Interviewer: This site on a bacterial HMA domain-containing protein mixes exposed hydrophobic side chains with charges of both signs. How does a nanobody cover the greasy part while satisfying the charges?

The target is: MSTTSRIDLPAEGLTCAGDAPVLARKLEKLCGVVEAHVNPMTEIAYVDFEPGLFSVGEAVEVIRAFGCRTLGDGGTRRES

The starting nanobody is: EVQLVESGGGLVQAGGSLRLSCVASGITLEDDLVAWYRQPPGNERDWVATIFEDFTRYADSVKGRFTVSRDNAKNTLYLQMNSLEPEDTATYYCWDADNRIWGQGTLVTVSS

Here is the predicted structure of the unmutated complex.
Amino acid sequence: MSTTSRIDLPAEGLTCAGDAPVLARKLEKLCGVVEAHVNPMTEIAYVDFEPGLFSVGEAVEVIRAFGCRTLGDGGTRRES
Amino acid sequence: EVQLVESGGGLVQAGGSLRLSCVASGITLEDDLVAWYRQPPGNERDWVATIFEDFTRYADSVKGRFTVSRDNAKNTLYLQMNSLEPEDTATYYCWDADNRIWGQGTLVTVSS
Repeated sequence: MSTTSRIDLPAEGLTCAGDAPVLARKLEKLCGVVEAHVNPMTEIAYVDFEPGLFSVGEAVEVIRAFGCRTLGDGGTRRES
Repeated sequence: EVQLVESGGGLVQAGGSLRLSCVASGITLEDDLVAWYRQPPGNERDWVATIFEDFTRYADSVKGRFTVSRDNAKNTLYLQMNSLEPEDTATYYCWDADNRIWGQGTLVTVSS
């Protein structure tokens, strides 16, 4: 049975509603991502993924490249 | 072999302009999310600008002064930097998100 998990990643600072579909499309190209949606009103990226293939770090780096802050980078950031 | 090589950095006076280049080998940039970052001396790496398809985005601190572009025929990413300020002093890196690869960086020093 395939296993799909979900993570909600902040995309804070997403200033244009048109950017949300672009970010979602890029996230869906990442290895292990089954589906992604970005809501510009909540500023959250909703990512469904296969745990053995997906890297949260890759998604975080993509979100940062859109000029956004995210959980691993934001106000409560921890270095691993 | 896959690599990104930045060039065009140097010493420039405040108010000046500089154009950085990032040439890719072993990969094609055309469909990738590609970005410029910078690391000021003694500080963390900061995002500067991104290009993906027709989408471009800039950090607030550089908006209106910097322009990112891509020449797909030359497999090259550019950063045009105008109206440079001393706080723009940093090592500038290009980054390809799809291949998870960084260049080695090019130093830009802006003197007052």

Designer: It begins with Leu33, Phe52 and Phe55 over the target's Val22, Lys26 and Phe66, with salt bridges nearby. Numbering is sequential along each chain, not an antibody scheme. All structures and binding effects here are computed predictions rather than measurements.

Interviewer: Each design modifies the best so far, the parent. What about Phe52 to Arg with Phe55 to Arg?

Designer: Phe52 lies against the target's Val22 and Lys26, and Phe55 against its Asp19, Val22 and Phe66. Predicted affinity decreases sharply, and no reliable pose emerges. Two cations probably make poor cover for a hydrophobic patch bordered by lysines.

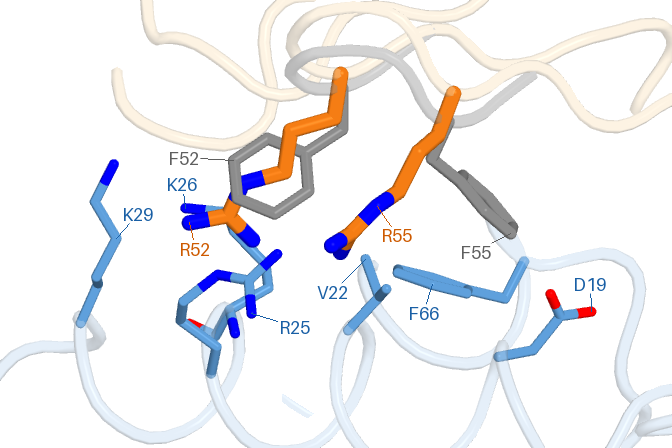
Phe52 to Arg and Phe55 to Arg on the parent's pose near target Val22, Lys26 and Phe66, with old side chains gray, new ones orange and target residues blue. Here and below, any dashes link polar atoms that lie close in one sampled model; some don't hold up in repeat predictions, and the text doesn't count them.

Interviewer: And Leu33 to Phe with Phe55 to Trp?

Designer: Leu33, in CDR1, touches the target's Lys26 and Phe66, which Phe55 also reaches. Predicted affinity decreases. The binder's placement is uncertain, but two larger side chains may crowd that shared phenylalanine.

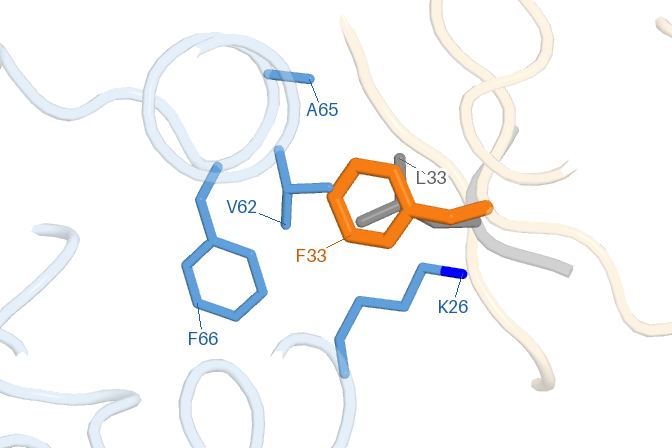
Leu33 to Phe near target Lys26 and Phe66.

Interviewer: Suppose Leu33 to Phe comes with Phe55 to Leu and Arg57 to Tyr.

Designer: That also alters CDR2's Arg57, which pairs with the target's Asp19 and hydrogen-bonds to Thr15 and the Gly13 and Phe66 backbones. There is a large decrease in predicted affinity, without a dependable pose. Tyrosine cannot reproduce that charged network, though any of the three replacements could contribute.

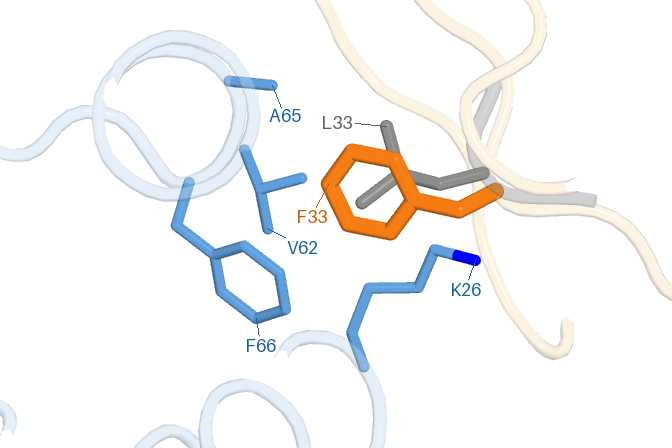
Leu33 to Phe beside target Val62, Ala65 and Phe66.

Interviewer: What happens with Phe52 to Ile and Glu53 to Lys?

Designer: Phe52 covers the target's Val22 and Lys26, while Glu53 forms a salt bridge with its Arg25. Predicted affinity decreases. The geometry is unresolved, but lysine would face a like charge, and isoleucine offers less surface than a ring.

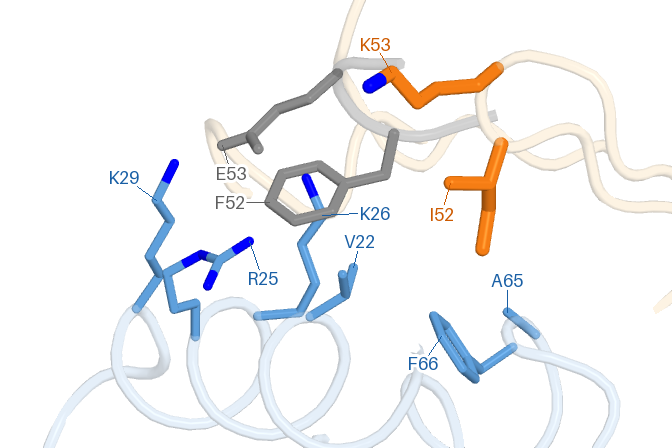
Phe52 to Ile and Glu53 to Lys near target Val22, Arg25 and Lys26.

Interviewer: How about Thr50 to Ile with Phe55 to Arg?

Designer: Thr50 touches the target's Ala65 and hydrogen-bonds to its backbone, and Phe55 sits on the Val22 patch. This pair decreases predicted affinity greatly and yields no trustworthy pose. Losing both a hydroxyl and a ring may explain it.

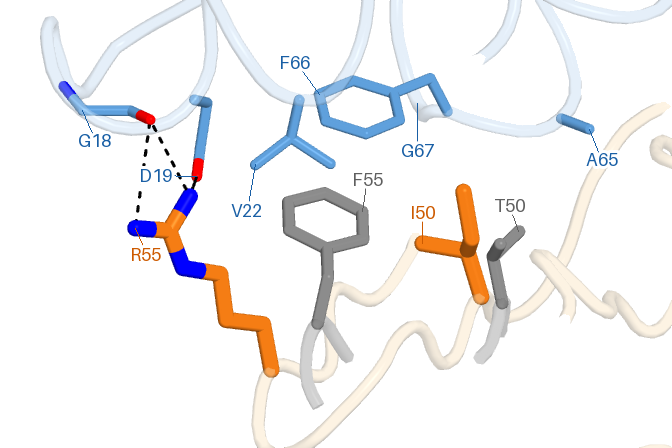
Thr50 to Ile and Phe55 to Arg near target Asp19, Val22 and Ala65.

Interviewer: And Glu30 to Asp with Phe55 to His?

Designer: Glu30 has no persistent target contact, whereas Phe55 meets the target's Asp19, Val22 and Phe66. Predicted affinity increases, making this the parent. Asp30 stays out of contact and His55 rests on Val22. The binder's Asp32 gains a salt bridge to target Lys26 and Phe52 reaches Lys29, although Arg100 loses its bridge to Glu58. A small polar ring plausibly suits the edge beside Asp19, but neither replacement appears alone.

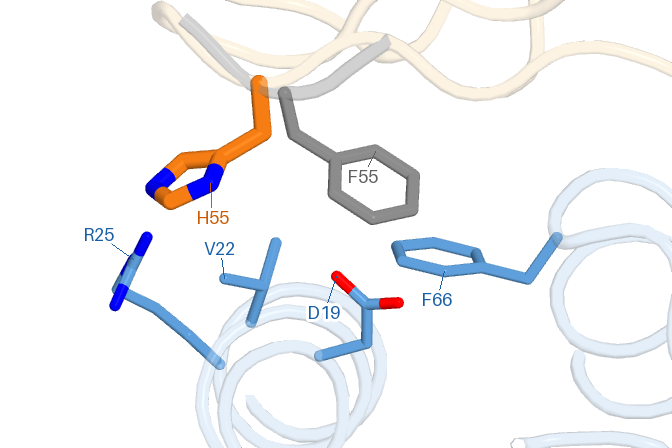
Phe55 to His near target Asp19, Val22 and Phe66.

Interviewer: What do Phe52 to Tyr and Arg100 to Ser do?

Designer: Phe52 now spans the target's Val22, Lys26 and Lys29. Arg100, in CDR3, leans on its Glu58 and pairs with Glu61. Predicted affinity decreases steeply. The pose shifts, with Tyr52 hydrogen-bonding to target Asp19 and Ser100 only grazing Glu58. The binder's Asp32 and Glu53 lose their salt bridges too, and the new contacts apparently cannot compensate.

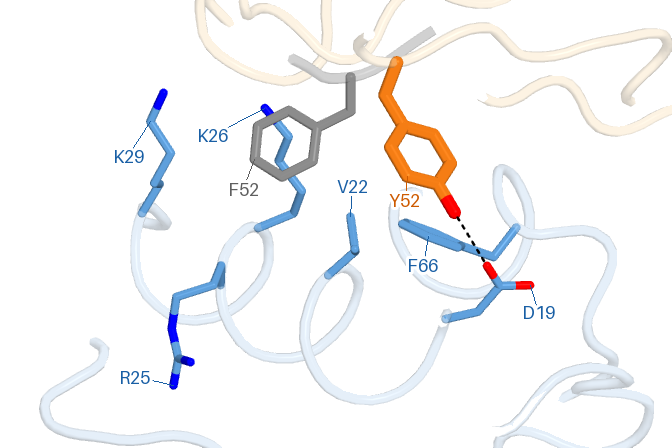
Phe52 to Tyr near target Asp19, Val22 and Phe66.

Interviewer: Consider Phe52 to Asp, Arg57 to Ser and Arg100 to Trp.

Designer: Phe52 covers the target's Val22, and the arginines pair with its Asp19 and Glu61, respectively. The decrease in predicted affinity is large, and the model finds no convincing arrangement. Removing hydrophobic cover and two ion pairs together is probably too much.

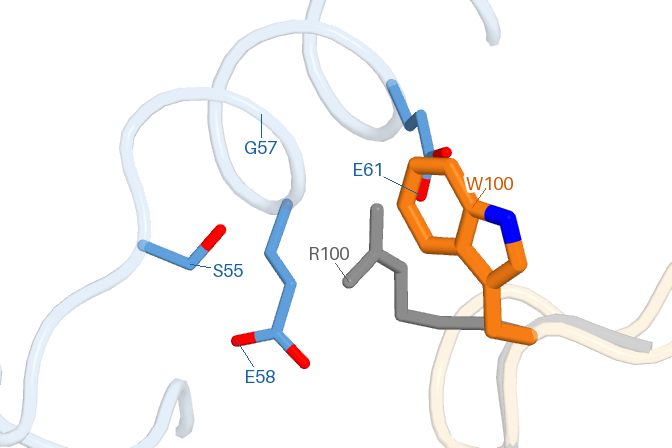
Arg100 to Trp on the parent's pose near target Glu58 and Glu61.

Interviewer: What about Leu33 to Phe with Arg57 to Glu?

Designer: Leu33 contacts the target's Lys26, Ala65 and Phe66, and Arg57 holds its Asp19 and the Phe66 backbone. Predicted affinity decreases markedly, leaving the pose in doubt. Glutamate would likely repel Asp19, and it cannot donate the backbone hydrogen bond.

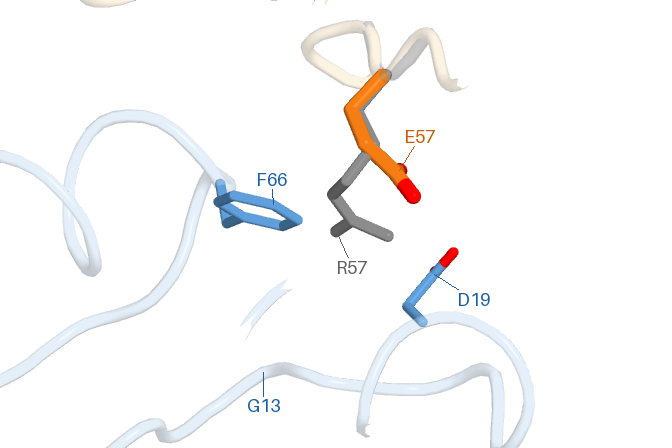
Arg57 to Glu on the parent's pose near target Gly13, Asp19 and Phe66.

Interviewer: And Asp32 to Phe with Glu53 to Gly?

Designer: Asp32 pairs with the target's Lys26, and Glu53 with its Arg25 and Lys29. A large decrease in predicted affinity follows. Neither new residue keeps a stable contact, which suggests that this basic helix face needs acidic partners.

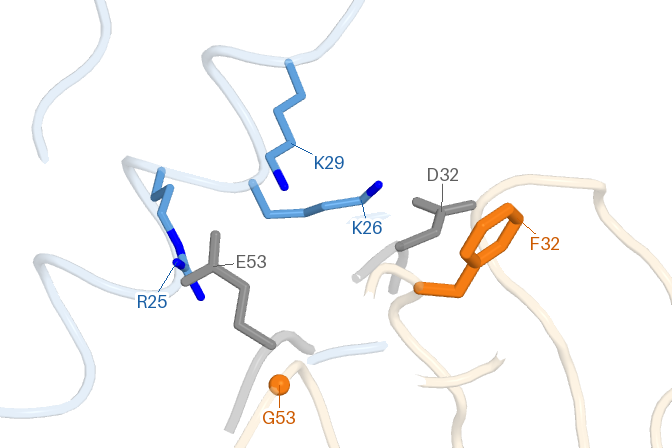
Asp32 to Phe and Glu53 to Gly near target Arg25, Lys26 and Lys29.

Interviewer: How do Leu33 to Asp and Arg57 to Trp fare?

Designer: Both old residues touch the target's Phe66, and Arg57 also bridges to its Asp19. Predicted affinity decreases. The binder docks differently, with Asp33 hydrogen-bonding around target Ser55 and Trp57 against target Ile7, Leu9, Val56 and Leu71. Presumably the pair no longer suits the original site.

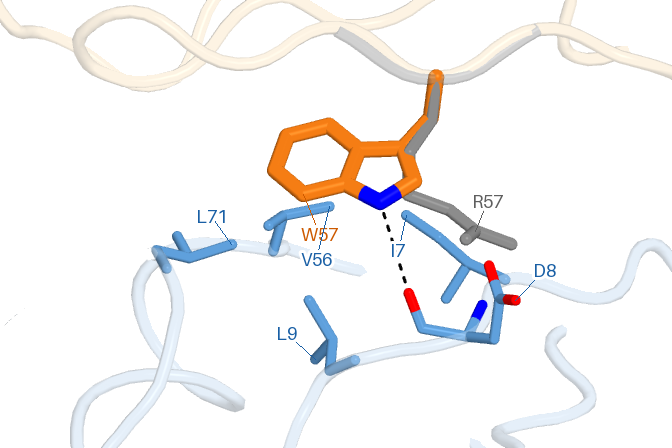
Arg57 to Trp near target Ile7, Leu9, Val56 and Leu71, with the parent laid onto the new pose.

Interviewer: What of Trp95 to Thr with Ala97 to Asn?

Designer: In CDR3, Trp95 lies on the target's Glu61 and Ala65, while Ala97 just brushes its Lys26. Predicted affinity increases, so this becomes the parent. Thr95 makes no lasting contact, but Asn97 hydrogen-bonds to the target's Glu61 backbone and meets Val62 and Ala65. The binder's Arg100 regains its bridge to Glu58, while Asp32 loses its own. Asparagine's longer, polar reach is the likelier benefit, though it is not isolated.

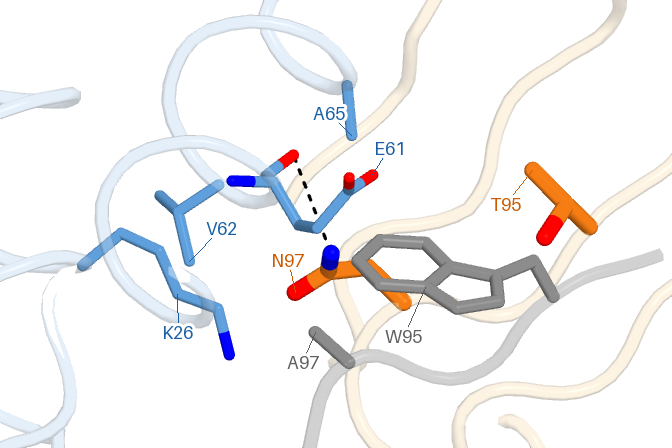
Trp95 to Thr and Ala97 to Asn near target Glu61, Val62 and Ala65.

Interviewer: And Asp31 to Gly with Arg100 to Lys?

Designer: Asp31 has no regular partner, and Arg100 pairs with the target's Glu58. Predicted affinity is essentially unchanged, and the parent stays. Gly31 is also out of contact and Lys100 keeps the bridge, so either cation seems to serve.

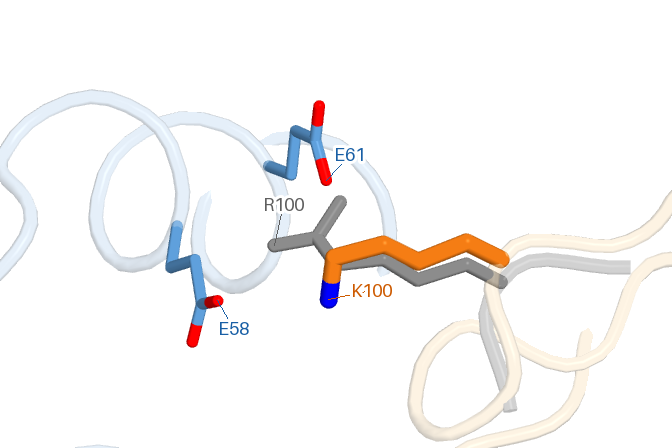
Arg100 to Lys near target Glu58 and Glu61.

Interviewer: What about Asn97 to Leu, Asp98 to Glu and Arg100 to Tyr?

Designer: Asn97 bonds to the target's Glu61 backbone, Asp98 pairs with its Lys26, and Arg100 with its Glu58. Together the replacements decrease predicted affinity severely, with no credible pose. Leucine lacks the hydrogen-bonding amide and tyrosine the charge, which may matter more than lengthening the acid.

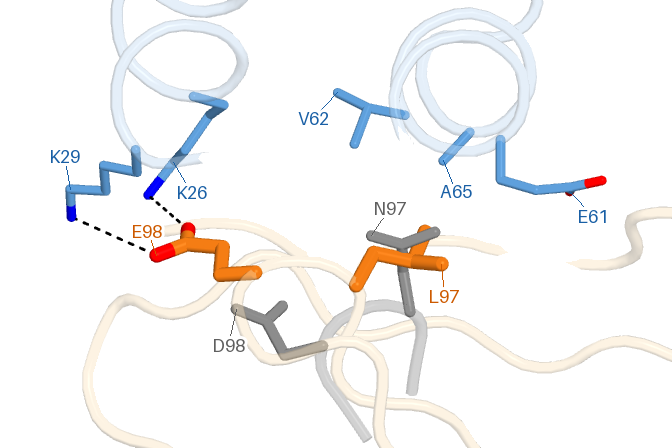
Asn97 to Leu and Asp98 to Glu near target Lys26, Glu61 and Ala65.

Interviewer: Suppose Asp31 to Gly and Arg100 to Lys come with Thr95 to Trp.

Designer: Of the old residues, only Arg100 steadily engages the target, at Glu58. Predicted affinity increases, and all three carry forward. Lys100 bridges to both Glu58 and Glu61, while Trp95 only skims target Ala65. Since the other two replacements are neutral as a pair, tryptophan makes the difference here. Its slight contact doesn't explain why, though it may support the loop.

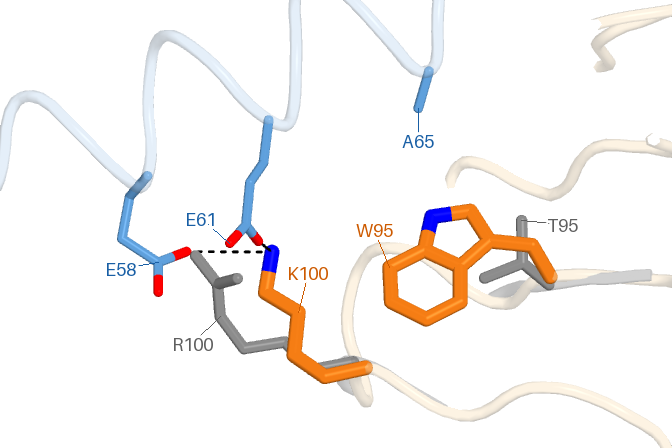
Thr95 to Trp and Arg100 to Lys near target Glu58, Glu61 and Ala65.

Interviewer: And His55 to Arg with Lys100 to Arg?

Designer: His55 now hydrogen-bonds to the target's Asp19 and touches its Val22 and Phe66, while Lys100 pairs with both glutamates. Predicted affinity decreases substantially. Arg100 retains both bridges. Arg55 pairs with Asp19 and reaches target Gly18, but leaves Phe66. Position 55 is the likelier cause, as arginine there accompanies a large decrease every time, perhaps because a long cation fits poorly beside the binder's Arg57.

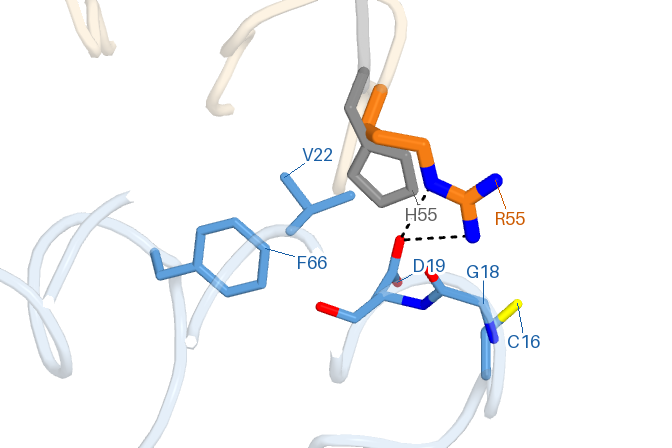
His55 to Arg near target Gly18, Asp19, Val22 and Phe66.

Interviewer: Which design is best overall?

Designer: The parent carrying Asp30, Gly31, His55, Asn97 and Lys100, with Trp95 restored. Its predicted affinity is far above the start's, and its interface is modelled with confidence.

Its sequence is: EVQLVESGGGLVQAGGSLRLSCVASGITLDGDLVAWYRQPPGNERDWVATIFEDHTRYADSVKGRFTVSRDNAKNTLYLQMNSLEPEDTATYYCWDNDNKIWGQGTLVTVSS

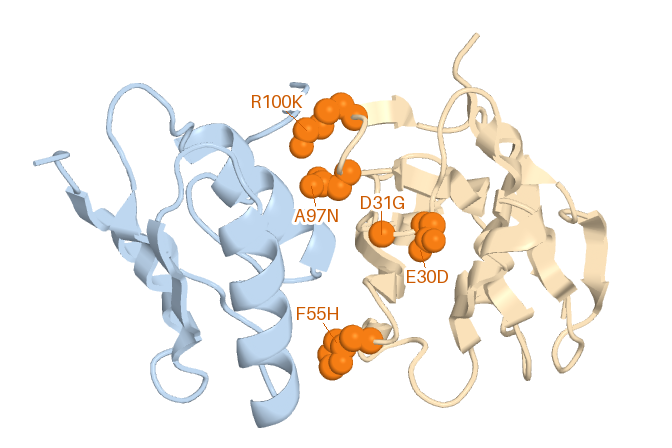
The final complex, with the target pale blue, the binder pale orange and side chains that differ from the start as orange spheres.

Interviewer: So what does this target want?

Designer: The predictions favor hydrophobic cover for its Val22, Ala65 and Phe66, supplied by the binder's Leu33, Phe52 and framework Trp47, with a compact polar ring at 55. They favor hydrogen-bond donors for the target's backbone at binder positions 50 and 57, and Asn97 alongside Trp95. Around that core, charges should be complementary: Arg57 for the target's Asp19, acids at 53 and 98 for its Arg25 and Lys26, and a cation at 100 for its Glu58 and Glu61. They disfavor arginine at 55, extra bulk or charge at 33, replacing Phe52, and removing or reversing those paired charges, though these warnings all rest on replacements made in combination.